Designing a minibinder against a RelE/StbE family toxin

The target is a RelE/StbE family addiction module toxin from Leptotrichia wadei, possibly one domain of it: MKYKVIIREKAEKQLNKLDNSIKLKIMRYIKQNLNETDNPKKFGKALRYNLKGFWRYQVENYRIIAKIEESELFILVVQINKRDKIYI

The starting design is a helical minibinder of 94 residues: SKKKRRRRIVQLAKDIMEDISIYADEMDEDPKAAKKAELLLKFLEKKIKALGKSKKVKKLKKSFKKAKKAVKDKDVKETGKILEKMHDQVEALV

Here is the predicted structure of the unmutated complex.
């Protein structure tokens, strides 16, 4: 059983705003560790309570937040953000 | 327009609340995550103040005070519960 990655529009826009160097590293991480995996939990941390069902993955100082849809074998990437994002 | 400005502030507040939830999930195990959640609450407060004064914003401010206490107490479950309520409250503003 192999999971397929789906990147939602918001996360895709976040990814496309990144410098090409880190964007490529994140895309490579997703391709190598999440897409077509049979074990999507292996490198992630499960979030708790109100975030149950979501998983966090890390590439350098960026976070990938994804929902694992076990019944449909999808990993829905919902957020890609720098850990120390500044709000104005 | 005023309507477009309000939608942008609401979206920023939602983005900040999502990040607070992520850091708060770790705050009982990681003092740096707790400190980041507290810092993000300061930014969230500024966005809430920018939404003006209304009955709905007053309810949001009451929930915000509870969220601050929950984060100070490192209560991960309560923080998550309050942030979900606040997300619904900011959605009701647009």

The site is rich in positive charge. It includes the target's loop from K45 to L51, a strand surface bearing R56, R63, I65 and Q79, the tail from R83 to I88, and R8 and K10 near the N terminus. Binder helix 1 lies across it, pairing acidic side chains with lysines and arginines, while helix 2 meets the tail and helix 4 meets the loop.

All structures here are computed, as is every judgment of whether binding rises, falls or holds; nothing is measured. Each trial makes replacements in the working design, the best binder so far, and is compared with it.

Trial 1. D25G/L39Q/V76I is predicted to be damaging. Binder D25 originally packs against target L47 and holds R48 through a salt bridge and backbone hydrogen bonds. V76 rests on target Y49, and L39 makes no lasting contact. The variant cannot be placed reliably on the target. Glycine removes a well-connected side chain and loosens helices, which makes D25G a suspect, but the three effects cannot be separated.

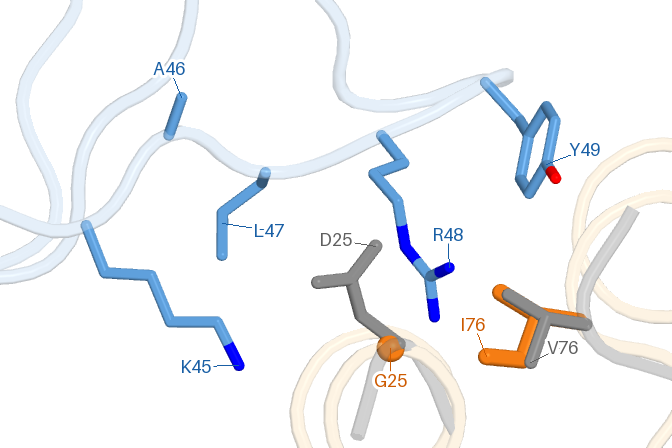
D25G and V76I, overlaid on the earlier pose near target L47, R48 and Y49, with old side chains gray, new ones orange and target residues blue. In every panel, a dashed line is a polar contact in that particular model; the text counts only contacts that most of the models share.

Trial 2. With I22Y/E29R, predicted binding is reduced and the binding geometry becomes uncertain. Binder I22 had packed against target R63 and I65, and E29 had paired with target K45. Tyrosine may be too bulky for that surface, and arginine would bring a positive charge toward a lysine.

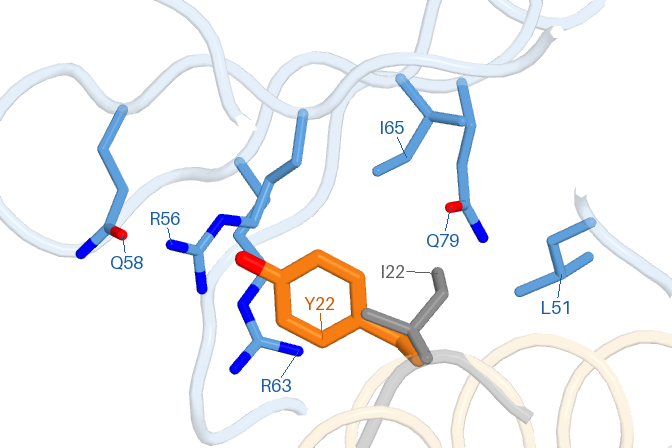
I22Y, overlaid on the earlier pose near target R63 and I65.

Trial 3. V76I alone is predicted to be advantageous and enters the working design. Both side chains pack against target Y49, and isoleucine's extra carbon may cover the ring better. Helix 1 also adjusts: S21 gains a hydrogen bond to target N50, D25 gains a salt bridge to target K45, and E26 trades K45 for target R83.

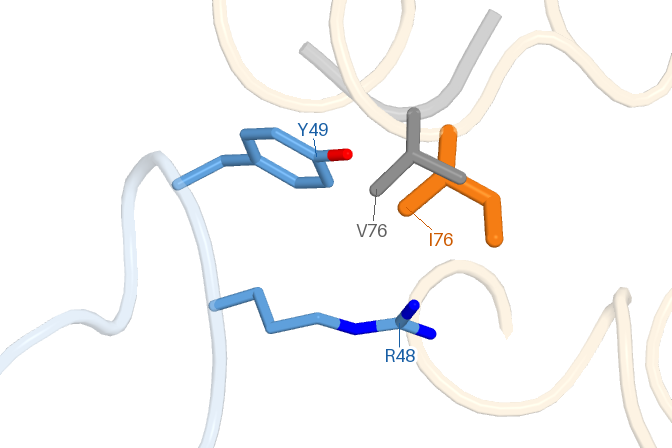
V76I beside target R48 and Y49.

Trial 4. D28W/G80R sharply reduces predicted binding, leaving no dependable model of the complex. Tryptophan cannot keep the salt bridge from binder D28 to target R48. Binder G80 only grazes target N50, and arginine there may crowd the loop while adding charge to an already positive surface. Either replacement could be responsible.

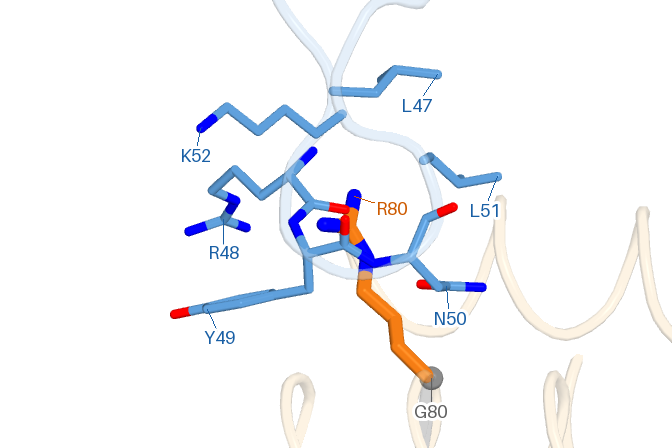
G80R, overlaid on the earlier pose near target Y49, N50 and L51.

Trial 5. K77V is predicted to be severely damaging. Binder K77 lies against target Y49, whereas the valine variant has no clear placement. Lysine's long chain can stretch along an aromatic ring. Valine probably lacks that reach, and it also suits a helix less well.

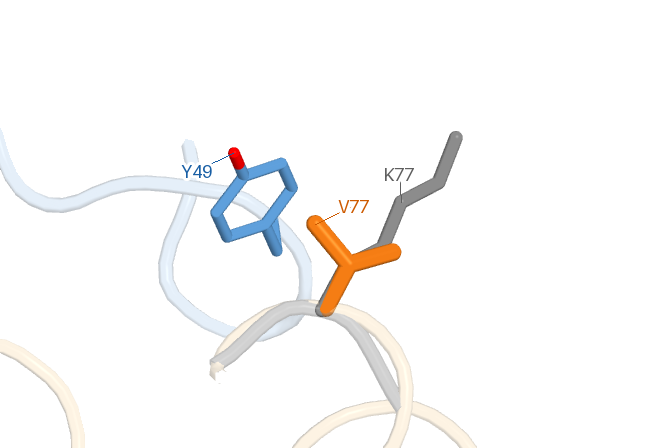
K77V, overlaid on the earlier pose near target Y49.

Trial 6. S21G lowers predicted binding. Binder S21 hydrogen bonds to target N50 and packs against L51, and without it the docking is unresolved. Losing these contacts and making helix 1 more flexible may both contribute.

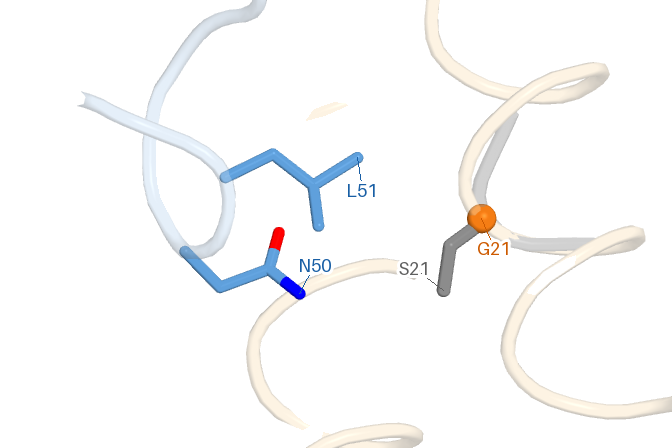
S21G beside target N50 and L51.

Trial 7. For D25S, predicted binding is greatly reduced, and no trustworthy arrangement emerges. Binder D25 bridges target K45 and R48, packs against L47 and hydrogen bonds to the R48 backbone. Serine remains polar but may be too short to fill this place against the loop.

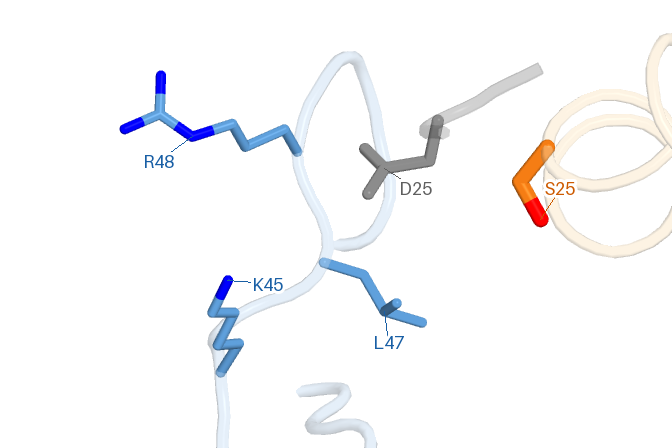
D25S beside target K45, L47 and R48.

Trial 8. S21G/E26Q is predicted to be strongly damaging, again without a reliable complex. Binder E26 forms salt bridges with target R56, R63 and R83, which neutral glutamine cannot do. The drop is larger than with S21G alone, suggesting that negative charge matters within this arginine cluster.

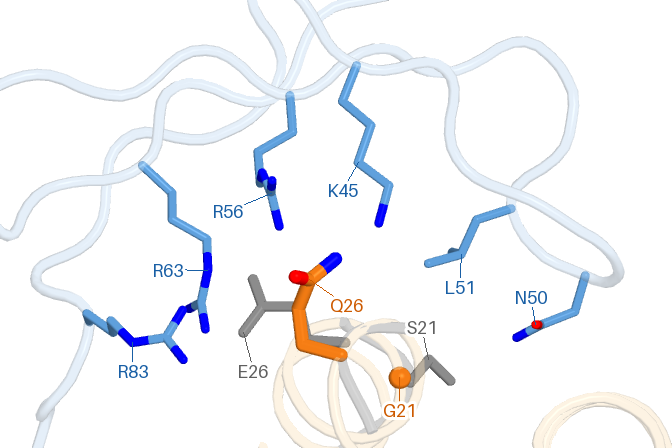
E26Q and S21G, overlaid on the earlier pose near target N50, L51, R56, R63 and R83.

Trial 9. K47R/K77R/D88N improves predicted binding, and all three are carried forward. Binder K47 has by now only a marginal contact with target I88, while the longer arginine hydrogen bonds to its backbone. R77 keeps the packing on target Y49, and position 88 of the binder has no consistent contact before or after. Elsewhere, binder E18 gains a hydrogen bond to target Q79, and D19 stops packing on target Y87. The new bond from R47 is a plausible contributor, though it is not tested alone.

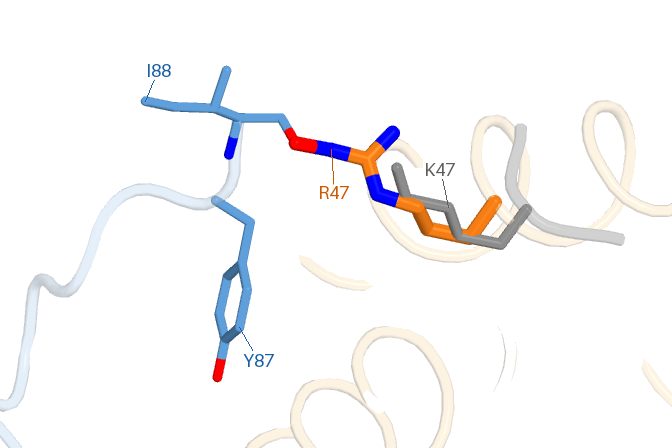
K47R beside target Y87 and I88.

Trial 10. Y23W is predicted to be advantageous and is kept. Tyrosine packs against target R63 and hydrogen bonds to the R83 backbone. Tryptophan does both and also packs against R83, so its broader ring probably helps by covering more of the arginines. Binder D19 regains its packing on target Y87, and the G80 backbone bonds to target N50.

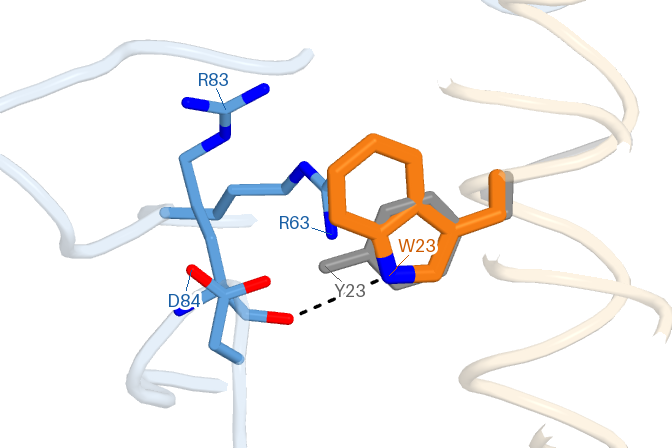
Y23W beside target R63, R83 and D84.

Trial 11. Predicted binding falls steeply with I16W/R47P. Binder W16 still packs against target Y87, as isoleucine did, but P47 loses the hydrogen bond to target I88 and may kink helix 2. Binder W23 also loses its bond to the target R83 backbone. New helix 1 contacts with target R8 and Q79 evidently do not compensate.

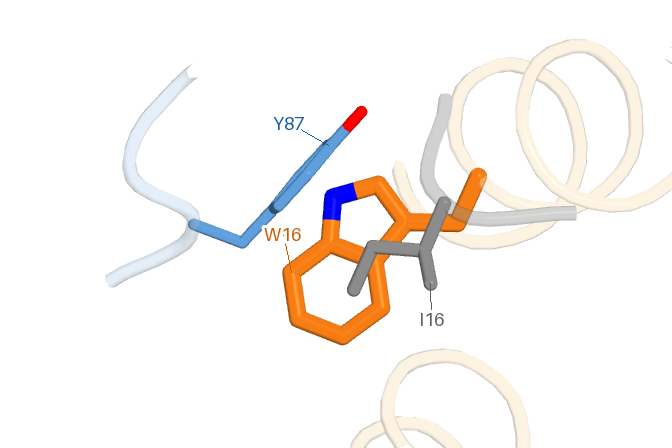
I16W beside target Y87.

Trial 12. K32P is predicted to be highly damaging. Neither residue steadily touches the target, so direct contacts do not explain this. A proline immediately after binder P31 may distort the start of helix 2 and shift its neighbours. Consistent with that, binder I22 leaves target R63 and W23 loses its bond to target R83, although other polar contacts form.

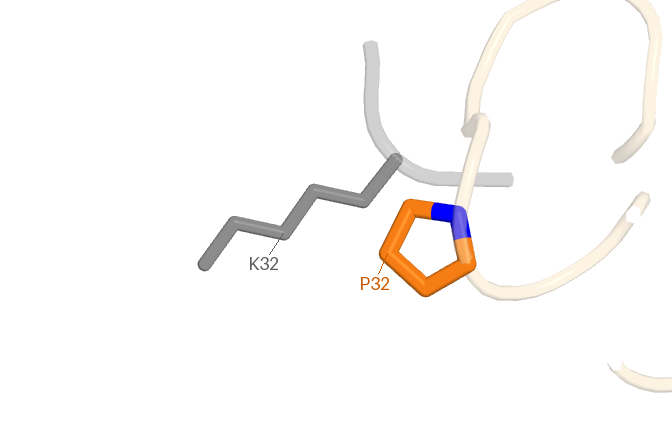
K32P, with no target residue close enough to be drawn.

Trial 13. With D25N, predicted binding is much reduced, and the variant has no settled position on the target. Asparagine is about the size of aspartate but cannot form its salt bridges to target K45 and R48. In this working design, the remaining contacts apparently cannot make up for them.

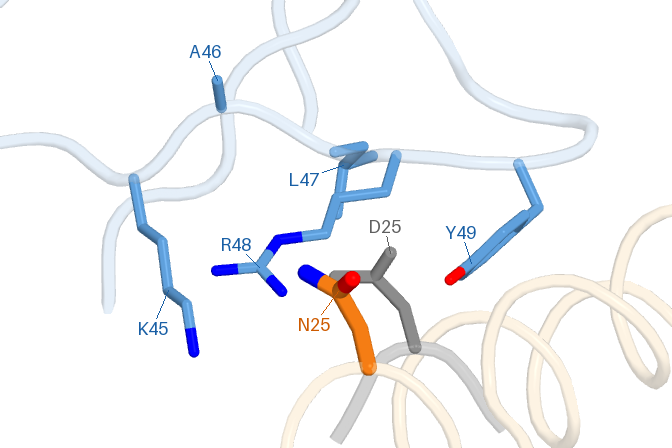
D25N beside target K45, L47 and R48.

Trial 14. W23Q/K36Q is predicted to be advantageous, and the pair joins the working design. Binder Q23 gives up tryptophan's packing but hydrogen bonds to target R63 and keeps the bond to the R83 backbone. Q36 exchanges lysine's salt bridge to target D84 for packing on D84 and a hydrogen bond to the K85 backbone. Binder F43 now reaches target I86 as well. Whichever replacement drives the gain, position 23 does not appear to require a ring.

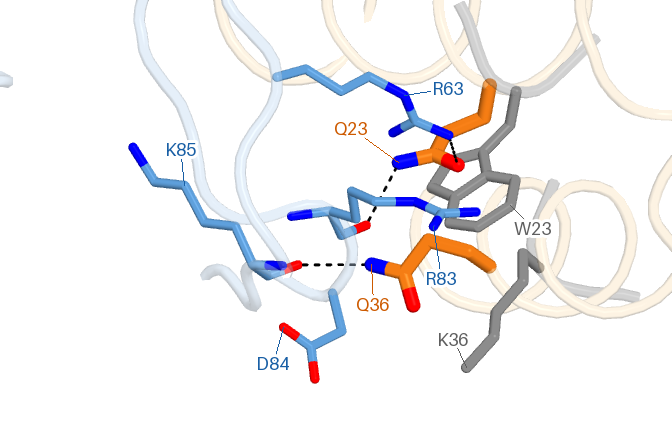
W23Q and K36Q beside target R63, R83, D84 and K85.

Trial 15. I22V/R47I/R77K reduces predicted binding. Binder V22 still packs against target R63 and I65, and K77 against target Y49, but I47 cannot make the hydrogen bond to target I88. That is the clearest loss, although the smaller side chains at 22 and 77 may also pack less fully.

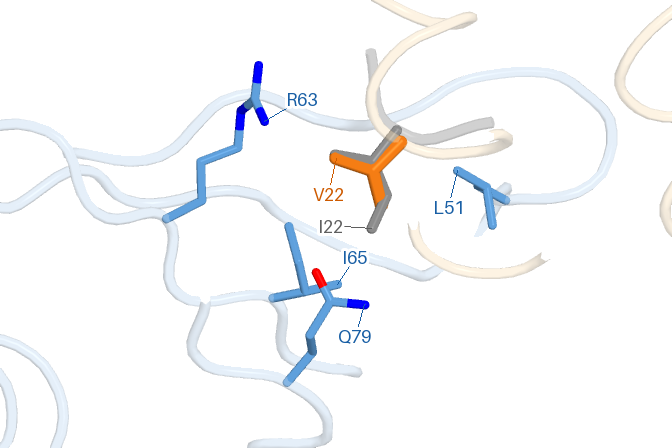
I22V beside target R63 and I65.

Trial 16. D25N/Q36M is predicted to be advantageous and is retained. Binder N25 loses the salt bridges but keeps the backbone hydrogen bonds with target R48 and packs against L47, R48 and L51. M36 packs on target D84, dropping the bond to K85. Binder E26 takes over the salt bridge to target K45 while losing that to R63. D25N was strongly damaging in trial 13, when positions 23 and 36 were different, so its effect seems to depend on context. Neither replacement can be credited alone.

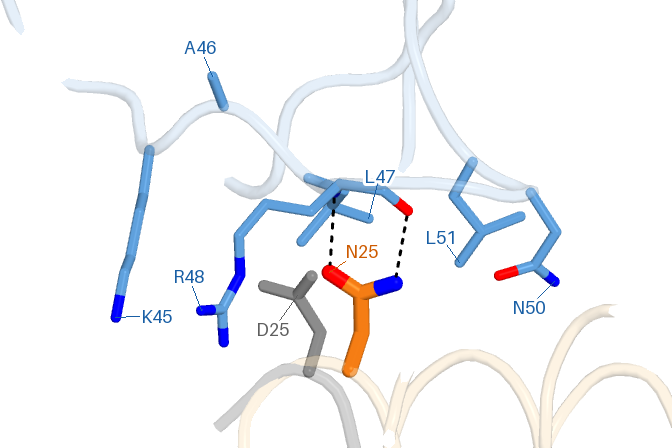
D25N beside target K45, L47, R48 and L51.

This last variant is the best overall, with a confidently modelled interface and far better predicted binding than the start. It carries Y23Q/D25N/K36M/K47R/V76I/K77R/D88N: SKKKRRRRIVQLAKDIMEDISIQANEMDEDPKAAKMAELLLKFLEKRIKALGKSKKVKKLKKSFKKAKKAVKDKDIRETGKILEKMHNQVEALV

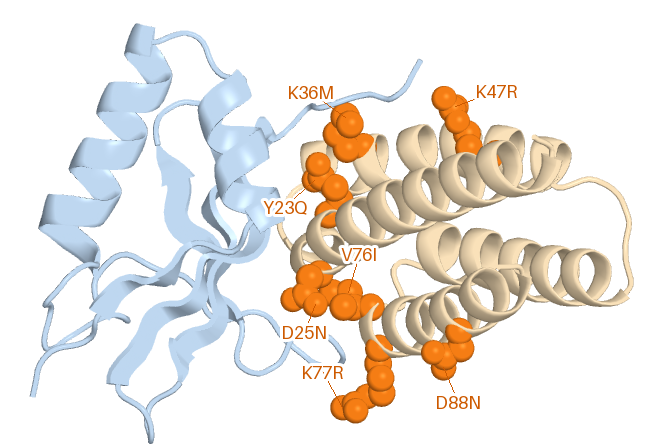
The final complex, with the target pale blue, the binder pale orange and side chains that differ from the start as orange spheres.

For this target, the predictions favor an acidic helix 1. Binder D15 and E18 meet target K10, and E26, D28 and E29 meet target K45, R48 and R56. Between them, the models favor serine at 21, isoleucine at 22, and a side chain at 23 that can hydrogen bond to the target R83 backbone. Position 25 suits aspartate, or asparagine in the company of Q23 and M36.

At the target's tail, binder L12, I16, L40 and F43 surround Y87 while D19 hydrogen bonds to it. Methionine at 36 packs on target D84, and arginine at 47 reaches the target I88 backbone. Target Y49 is best served by isoleucine at 76 and a long basic side chain at 77.

The predictions argue against glycine at 21, serine at 25, valine at 77 and proline in helix 2. Variants that remove the charge at 26, 28 or 29, or add bulk at 16, 22 or 80, also fare poorly, although those replacements were only tried in combination.